Editing a nanobody against acetolactate synthase

The target is acetolactate synthase from Chryseobacterium, possibly one domain of it: MKTEHKEYTITAYTEDYFGLISRINAIFSRRRISIQTFHVGPSETETVKKFIIVIRETEESVQKITRQMEKQVDVLEVHYHKNPHFTAMEYAS

The starting nanobody is: QVQLQESGGGLVQPGGSLRLSCTASESISNFYRMGWYRQISGKERELVARIQRSSGSTDYSDSVKGRFTITRDNTKNTVYLQMNSLKRGDTAVYYCNARFTYSGKLYNIWGQGTQVTVSS

Backbone model:
């Protein structure tokens, strides 16, 4: 079966603490995944950060990554969606 | 405020089964996660099982994997822990835990605990 790389946006909500960004980044770097966009900022909830991470991978890889993120003690919620391959992400920034 | 009411603990023989229930006083549809922790006498409180809101994904400690099952029923505002093949080492106080937001703040609440005793 052919593997096909698509662009995915991962959204995660995590409790904030010293070293959080490094821990999240390590999930991707350990798998040698190149990150297209990495944004971290506040959420609607005090002490909770919102991550928006864009990668180009197979859906299977994205599912494994998001499962791993969900298992982190400080991660409250993770979801992802596939980006339209030629339009929405370029114009939505 | 949100309260958690545990039930279903008791005395059971090795190899037996019990089902714990944890009912919240409000809707759990938007709770980030709920779970069960236990405190074995003389030890620190440890994760047993938890369930995430967004994916329904579950996580189990290695010591209970394959024997315990956590499930969630949003219509009853209840999370269950089905405990099968119980061992003497499962004897502990079991605590329900919930994490949720209210008025822009993250809360972490606990039930009062229910005793599970595995003894012949």
């Amino acid at each position: 079966m052919k593997t096909e790389h698509k662009e995915y946006t991962i959204t995660a909500y995590t409790e904030d603490y010293f070293g959080l960004i490094s821990r999240i980044n390590a999930i991707f770097s350990r798998r040698r995944i190149s990150i297209q966009t990495f944004h971290v900022g506040p959420s609607e909830t005090e002490t909770v950060k919102k991550f928006i991470i864009v990668i180009r991978e197979t859906e299977e890889s994205v599912q494994k990554i998001t499962r791993q993120m969900e298992k982190q003690v400080d991660v409250l919620e993770v979801h992802y969606h596939k980006n339209p391959h030629f339009t929405a992400m370029e114009y939505a920034s | 405020q949100v309260q958690l009411q545990e039930s279903g603990g008791g005395l059971v023989q090795p190899g037996g089964s019990l089902r714990l229930s944890c009912t919240a006083s409000e809707s759990i549809s938007n709770f980030y996660r709920m779970g069960w922790y236990r405190q074995i006498s003389g030890k620190e409180r440890e994760l047993v099982a938890r369930i995430q809101r967004s994916s329904g994904s579950t996580d189990y400690s290695d010591s209970v994997k394959g024997r315990f099952t956590i499930t969630r029923d949003n219509t009853k505002n209840t999370v269950y822990l089905q405990m099968n093949s119980l061992k003497r080492g499962d004897t502990a106080v079991y605590y329900c835990n919930a994490r949720f937001t209210y008025s822009g703040k993250l809360y972490n609440i606990w039930g009062q605990g229910t005793q599970v005793t595995v003894s012949s």

All structures and outcomes here are computed rather than measured, with each effect judged by how a model rates the predicted interface.

We begin with three edits to the binder, numbering each chain sequentially: Gln52 to Phe in CDR2, and Thr101 to Ser and Gly104 to Ser in CDR3. Gln52 hydrogen-bonds to the backbone of target Glu70, Thr101 rests against target Thr45, and Gly104 pairs backbone to backbone with target Glu46. Predicted affinity increases, and this becomes the baseline, the design we build on. Phe52 lies against target Glu70 and Leu76, while Ser101 and Ser104 add hydrogen bonds to target Thr45 and the Glu44 backbone, respectively. Packing and bonding may both help, but we cannot credit any one edit.

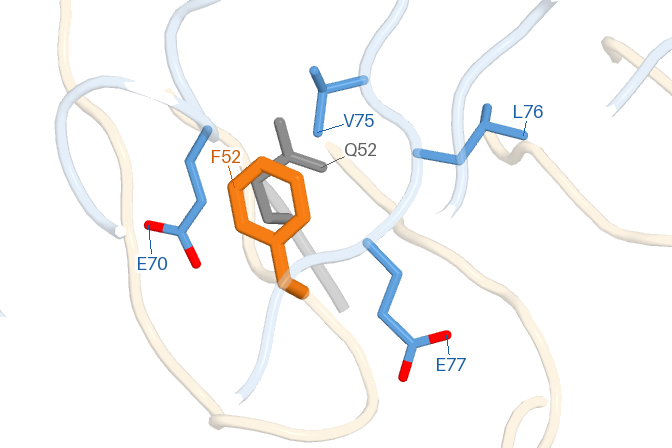
Gln52 to Phe, with the old side chain gray, the new one orange, and target Glu70, Val75, Leu76 and Glu77 blue. Only one of the repeated predictions is pictured each time, with dashes for its possible hydrogen bonds; the description keeps to bonds found in a majority of the models.

Round two takes Ser54 to Met in CDR2. The serine hydrogen-bonds to Glu77 and touches His79, both on a target strand. Predicted affinity holds about level, so the baseline stays. Methionine touches both residues without the hydrogen bond, suggesting that this bond is dispensable.

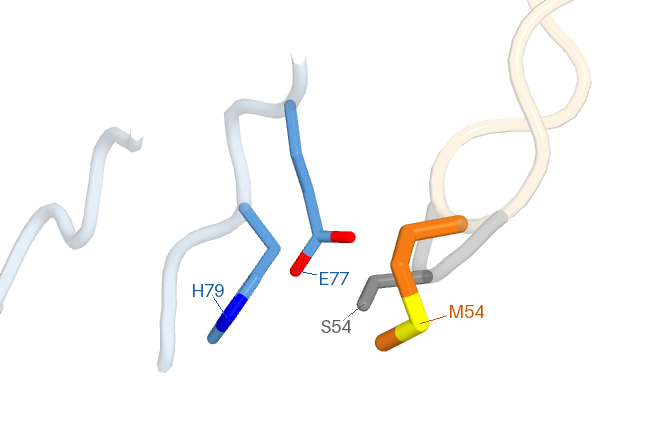
Ser54 to Met, beside target Glu77 and His79.

Next is Phe52 to Asn, replacing the binder's ring against target Glu70 and Leu76. The two designs perform alike in silico, and we keep Phe52. Asparagine only grazes target Arg67 and Glu70, while binder Arg33 gains a bond to the Glu70 backbone. The ring appears not to be essential.

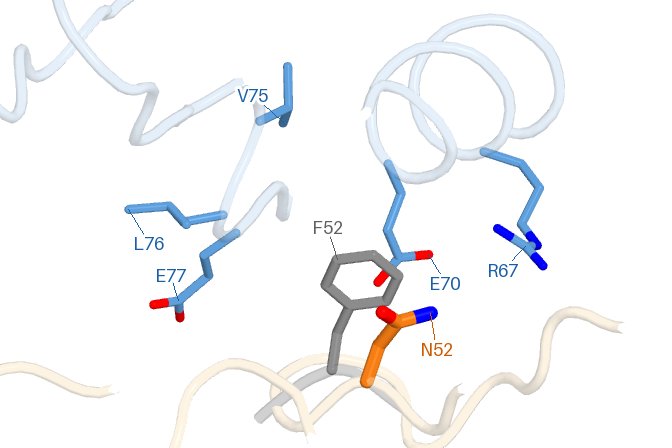
Phe52 to Asn, near target Arg67, Glu70 and Leu76.

Round four pairs Ser57 to Asn in CDR2 with Leu106 to Tyr in CDR3. Ser57 hydrogen-bonds to target Glu70, and Leu106 covers the target's strand residues Glu15, Val48 and Leu76. The pair outperforms the baseline in silico and is carried forward. Asn57 keeps the bond and reaches target Arg67, and Tyr106 keeps the packing while adding a hydrogen bond to Glu15. A ring tipped with a hydroxyl plausibly suits this greasy patch with an acidic rim, though either edit could be responsible.

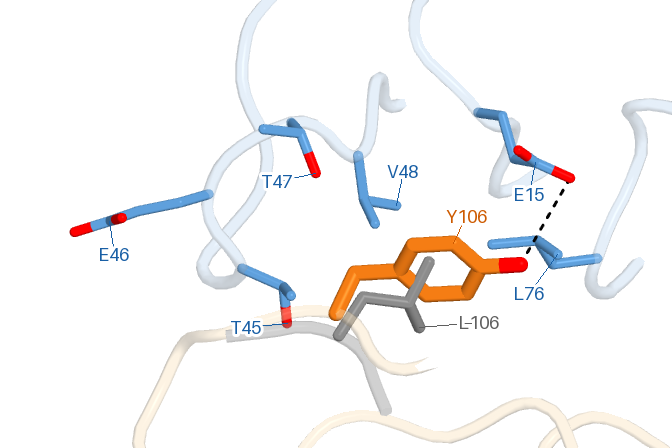
Leu106 to Tyr, among target Glu15, Val48 and Leu76.

Now consider Ser54 to Glu, where the binder's serine leans on target Glu77. There is no real shift in predicted affinity, and Ser54 stays. The glutamate touches target Glu77 and His79 but brings two negative charges together, so added contact may offset repulsion.

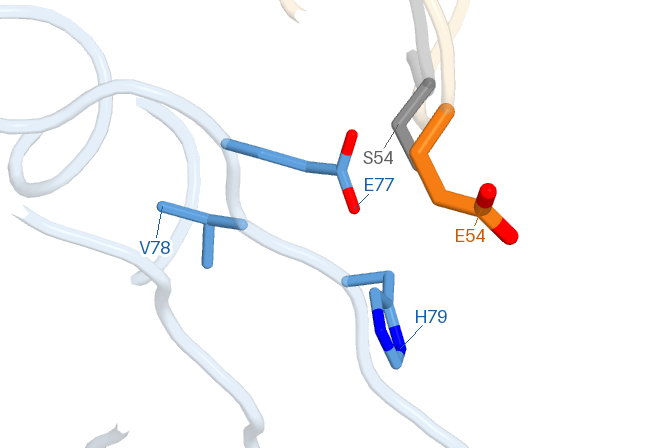
Ser54 to Glu, beside target Glu77, Val78 and His79.

In round six the binder edit is Phe52 to Tyr, at a ring that now touches just Glu70 on the target's helix. Predicted affinity is essentially unchanged, as is the baseline. Tyrosine meets the same residue, and its hydroxyl seems to add little.

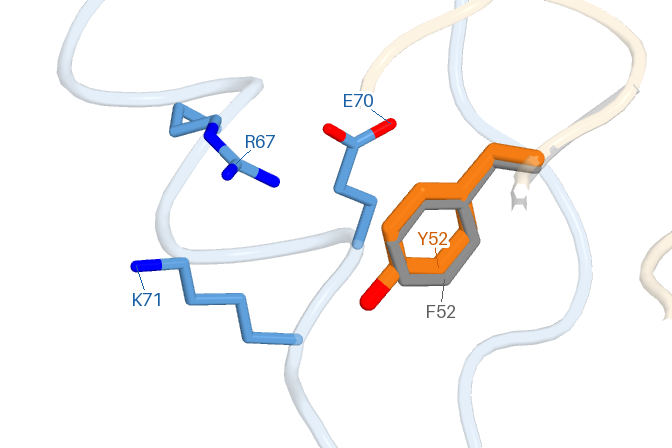
Phe52 to Tyr, near target Arg67, Glu70 and Lys71.

Over in CDR3, we have Ser104 to Asn. The serine bonds to the backbone of a target loop, at Glu44 through its side chain and at Glu46 through its own backbone. The result is a tie in silico, and Ser104 remains. Asparagine retains only the Glu46 bond, so the Glu44 bond probably contributes little.

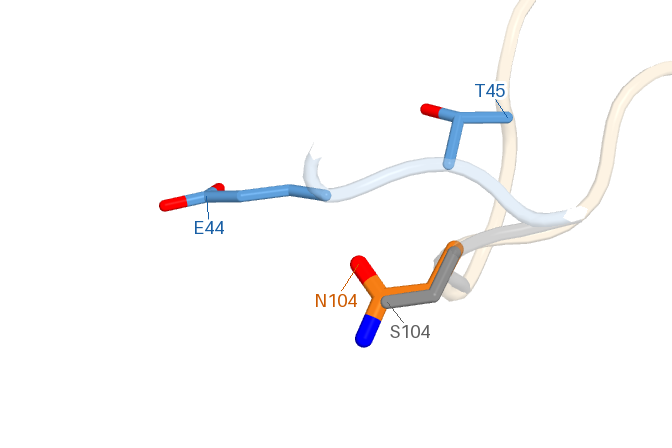
Ser104 to Asn, beside target Glu44 and Thr45.

Round eight changes the binder's Ser101 to Ala. The serine both touches and hydrogen-bonds to target Thr45. Predicted affinity stays about where it was, and the edit is set aside. Alanine preserves the contact without the bond, which suggests the hydroxyl is optional.

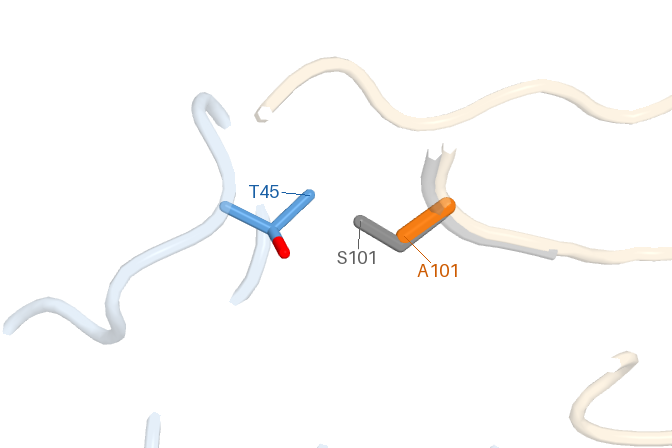
Ser101 to Ala, beside target Thr45.

Round nine combines Ser54 to Gly with Lys105 to Asp in the binder. Ser54 rests on target Glu77, while Lys105, in CDR3, only brushes target Thr45 and Glu46. Predicted affinity decreases, so neither is kept. Both new residues make only glancing contact, and binder Tyr32 loses touch with Glu77. Glycine may loosen its loop, or aspartate may be unwelcome near the acidic target loop; this round cannot separate the two.

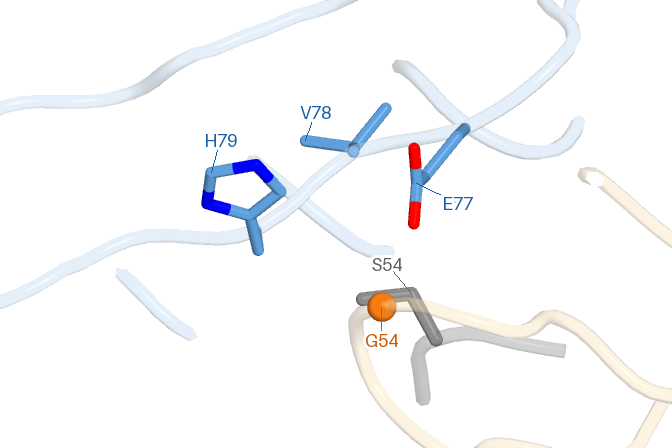
Ser54 to Gly, near target Glu77, Val78 and His79.

We turn to CDR1 with Tyr32 to Ser. The tyrosine lies across target Leu76 and Glu77. This variant underperforms in silico, and Tyr32 stays. Serine still touches both and even hydrogen-bonds to Glu77, but target Glu15 loses its salt bridge with binder Arg99 and its hydrogen bond with binder Tyr106. The large ring may therefore help seat CDR3.

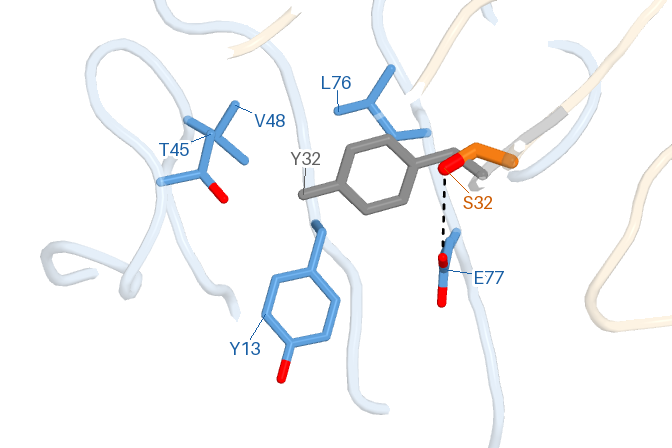
Tyr32 to Ser, among target Tyr13, Leu76 and Glu77.

Round eleven brings Thr58 to Ser in CDR2 and Tyr106 to Gly in CDR3. The Thr58 backbone bonds to target Arg67, and Tyr106 covers target Val48 and Leu76 while bonding to Glu15. Predicted affinity decreases sharply, and the baseline stands. The model cannot place this binder reliably, so we have no new contacts to read. Losing the ring seems the likelier cause, although it is not tested alone.

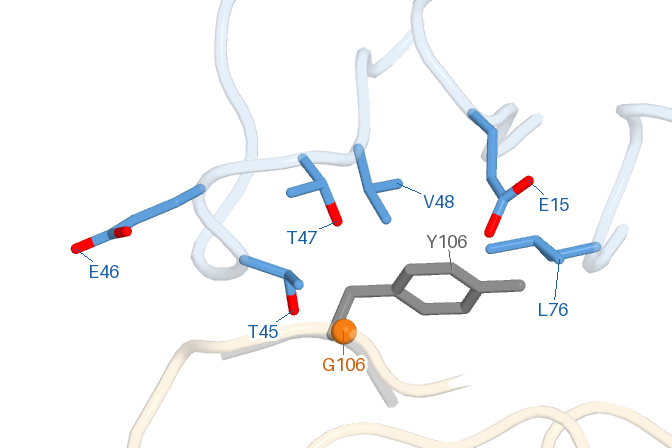
Tyr106 to Gly, with target Glu15, Val48 and Leu76.

Next, Ser104 to Gly restores a starting residue, where the binder's serine bonds to the backbones of target Glu44 and Glu46. In silico it is about even with the baseline, which we retain. Glycine keeps the Glu46 bond, and that seems to be enough.

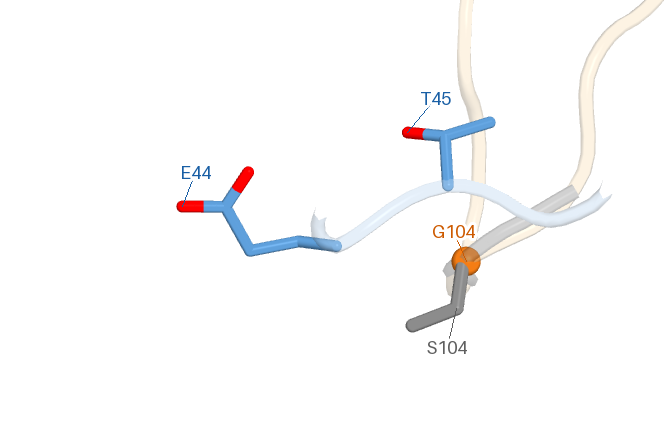
Ser104 to Gly, beside target Glu44 and Thr45.

Round thirteen is Arg33 to Asn in CDR1. The arginine hydrogen-bonds to the target backbone at Glu70 and Val75. Predicted affinity increases, giving us a new baseline. Asn33 bonds to the backbone of target Leu76, and binder Arg50, in CDR2, now bonds to the target backbone at Glu70, Gln72 and Val75. The shorter side chain probably makes room for Arg50 while finding a partner of its own.

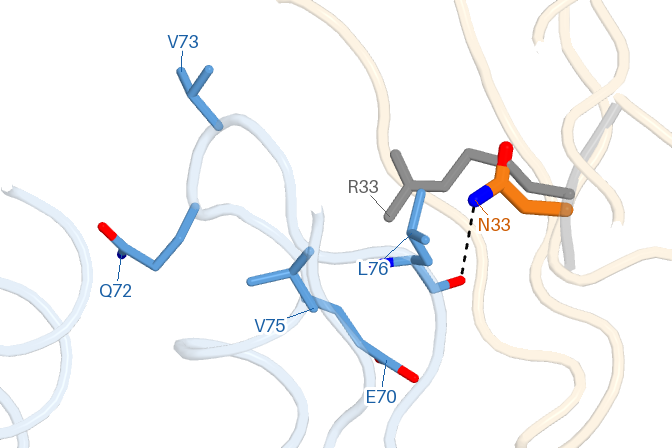
Arg33 to Asn, near target Glu70, Gln72, Val75 and Leu76.

Then come Tyr32 to Arg and Tyr106 to Met. Binder Tyr32 now lies against target Tyr13, Leu76 and Glu77, and binder Tyr106 against target Glu15, Val48 and Leu76. The variant underperforms by a wide margin in silico and is dropped. Arg32 keeps those contacts, adding a salt bridge to Glu77 and a hydrogen bond to target Thr45, whereas Met106 loses Glu15 altogether. New polar contacts apparently cannot make up for losing one or both tyrosines.

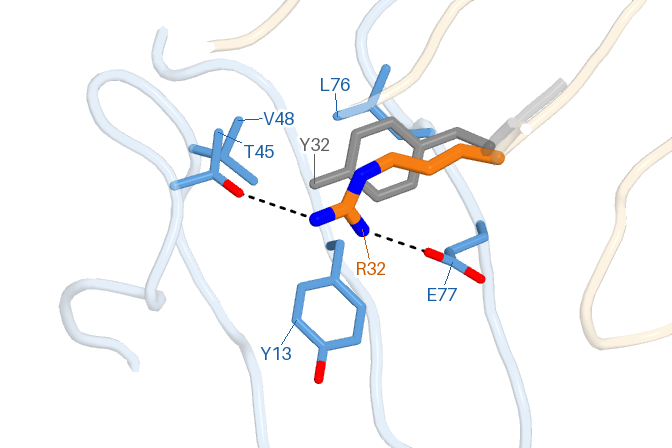
Tyr32 to Arg, among target Tyr13, Thr45, Leu76 and Glu77.

Round fifteen makes three reversions in the binder: Asn57 to Ser, Ser104 to Gly and Tyr106 to Leu. The outgoing side chains bond to target Glu70, the Glu44 backbone and Glu15, respectively. We see predicted affinity decrease, and keep the baseline. Ser57 still bonds to Glu70 but no longer nestles against it, Gly104 gives up the Glu44 bond, and Leu106 covers its patch without bonding to Glu15. Binder Arg50 also loses its bond to target Val75. Since Gly104 alone was neutral earlier, position 57 or 106 is probably responsible.

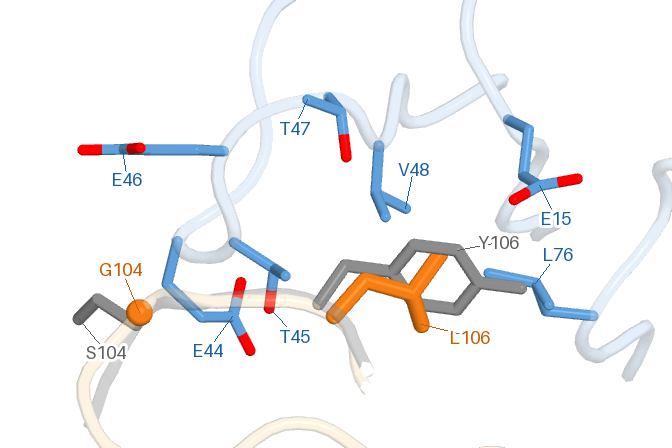
Tyr106 to Leu and Ser104 to Gly, with target Glu15, Glu44, Glu46, Val48 and Leu76.

In round sixteen, Tyr32 to Asp in CDR1 accompanies Asp59 to Val in CDR2. Tyr32 contacts target Tyr13, Leu76 and Glu77, and Asp59 touches target Lys71. The decrease in predicted affinity is large, and both edits are discarded. No dependable arrangement of the complex emerges. An aspartate in place of the ring might be repelled by Glu77, and removing the acid near Lys71 could also cost something.

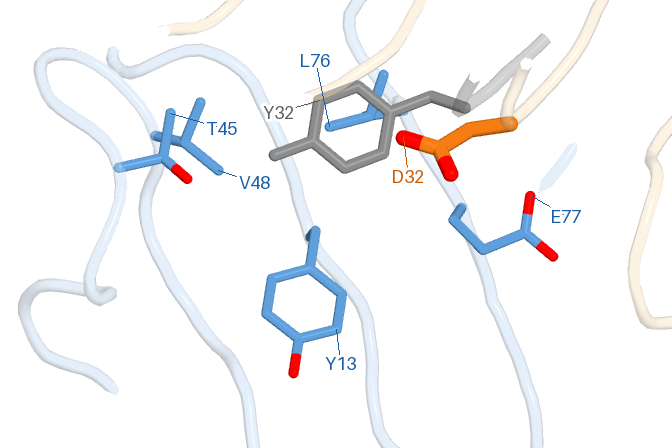
Tyr32 to Asp, with target Tyr13, Leu76 and Glu77.

Round seventeen edits the binder's Arg50 to Tyr, Ser54 to Arg and Tyr106 to Ser. Arg50 bonds to the target backbone at Glu70, Gln72 and Val75, Ser54 meets target Glu77 and His79, and Tyr106 spans target Glu15, Val48 and Leu76. This design underperforms heavily in silico, leaving the baseline in place. Its position on the target is too uncertain for contacts to explain why, though losing the Arg50 bonds or the Tyr106 ring is a reasonable guess.

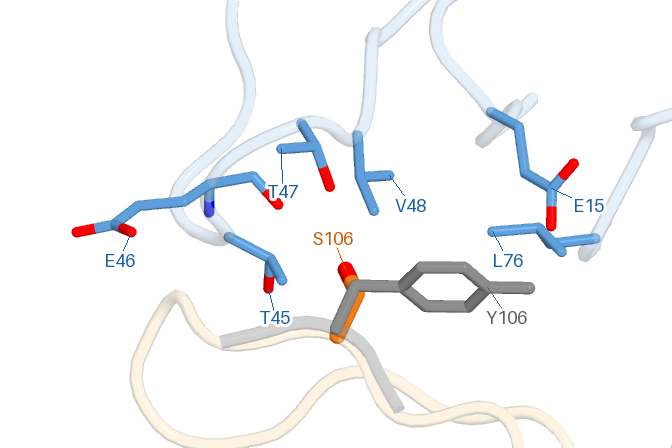
Tyr106 to Ser, laid onto the earlier design's pose, with target Glu15, Val48 and Leu76.

Round eighteen takes the binder's Ser104 to Lys, at the serine bonded to the backbones of target Glu44 and Glu46. Predicted affinity scarcely moves, and the baseline is unchanged. Lysine keeps the Glu46 backbone bond and forms no salt bridge with either glutamate, so the backbone again seems to matter more than the side chain.

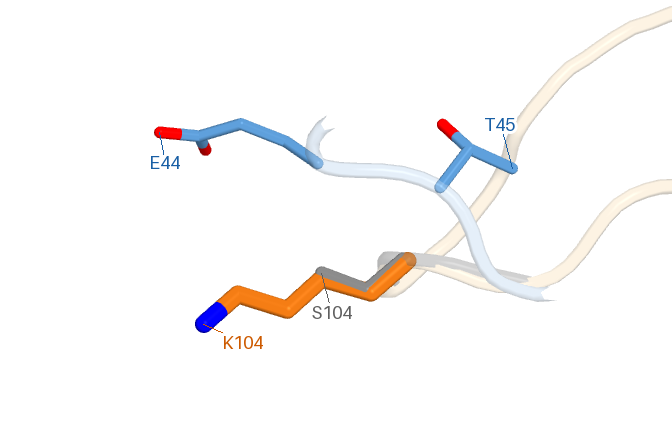
Ser104 to Lys, beside target Glu44 and Thr45.

The best design overall is the baseline from round thirteen, which far outperforms the start in silico and has a confidently modelled interface. It carries Arg33 to Asn, Gln52 to Phe, Ser57 to Asn, Thr101 to Ser, Gly104 to Ser and Leu106 to Tyr.

Its sequence is: QVQLQESGGGLVQPGGSLRLSCTASESISNFYNMGWYRQISGKERELVARIFRSSGNTDYSDSVKGRFTITRDNTKNTVYLQMNSLKRGDTAVYYCNARFSYSSKYYNIWGQGTQVTVSS

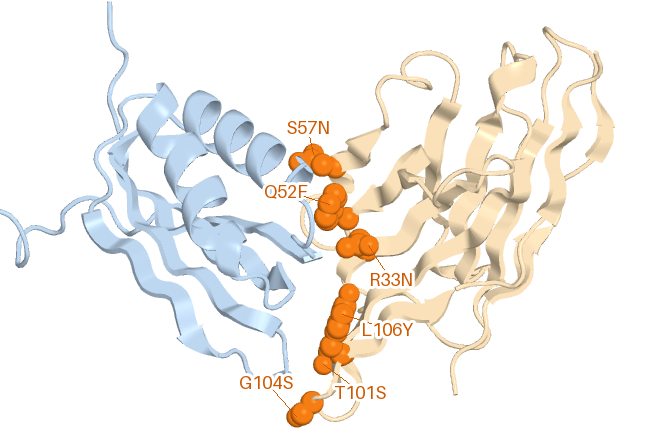
The whole final complex, with the target pale blue, the binder pale orange, and side chains that differ from the start as orange spheres.

So what does this target want? The predictions favor tyrosines at binder positions 32 and 106, flanking target Leu76, with the first against Tyr13 and Glu77 and the second covering Val48 and bonding to Glu15. The evidence for Tyr32 includes a single edit, whereas position 106 only ever changes alongside others. They also favor a short, polar asparagine at binder position 33, with Arg50 free to reach the target backbone.

Around that core, binder Arg99 and Arg53 form modelled salt bridges with target Glu15 and Glu77, and binder Ser55 and Asn57 hydrogen-bond to target Glu70, though none is tested alone. Binder positions 52, 54, 101 and 104 tolerate every single substitution tried, so they look like places of freedom.

The predictions argue against shrinking either tyrosine, against a long arginine at binder position 33, and against combining Gly54 with Asp105. Nor does simply adding positive charge near the target's glutamates bring a predicted gain in these rounds. What they favor is aromatic cover over the target's strands, bordered by well-placed hydrogen bonds to its exposed backbone.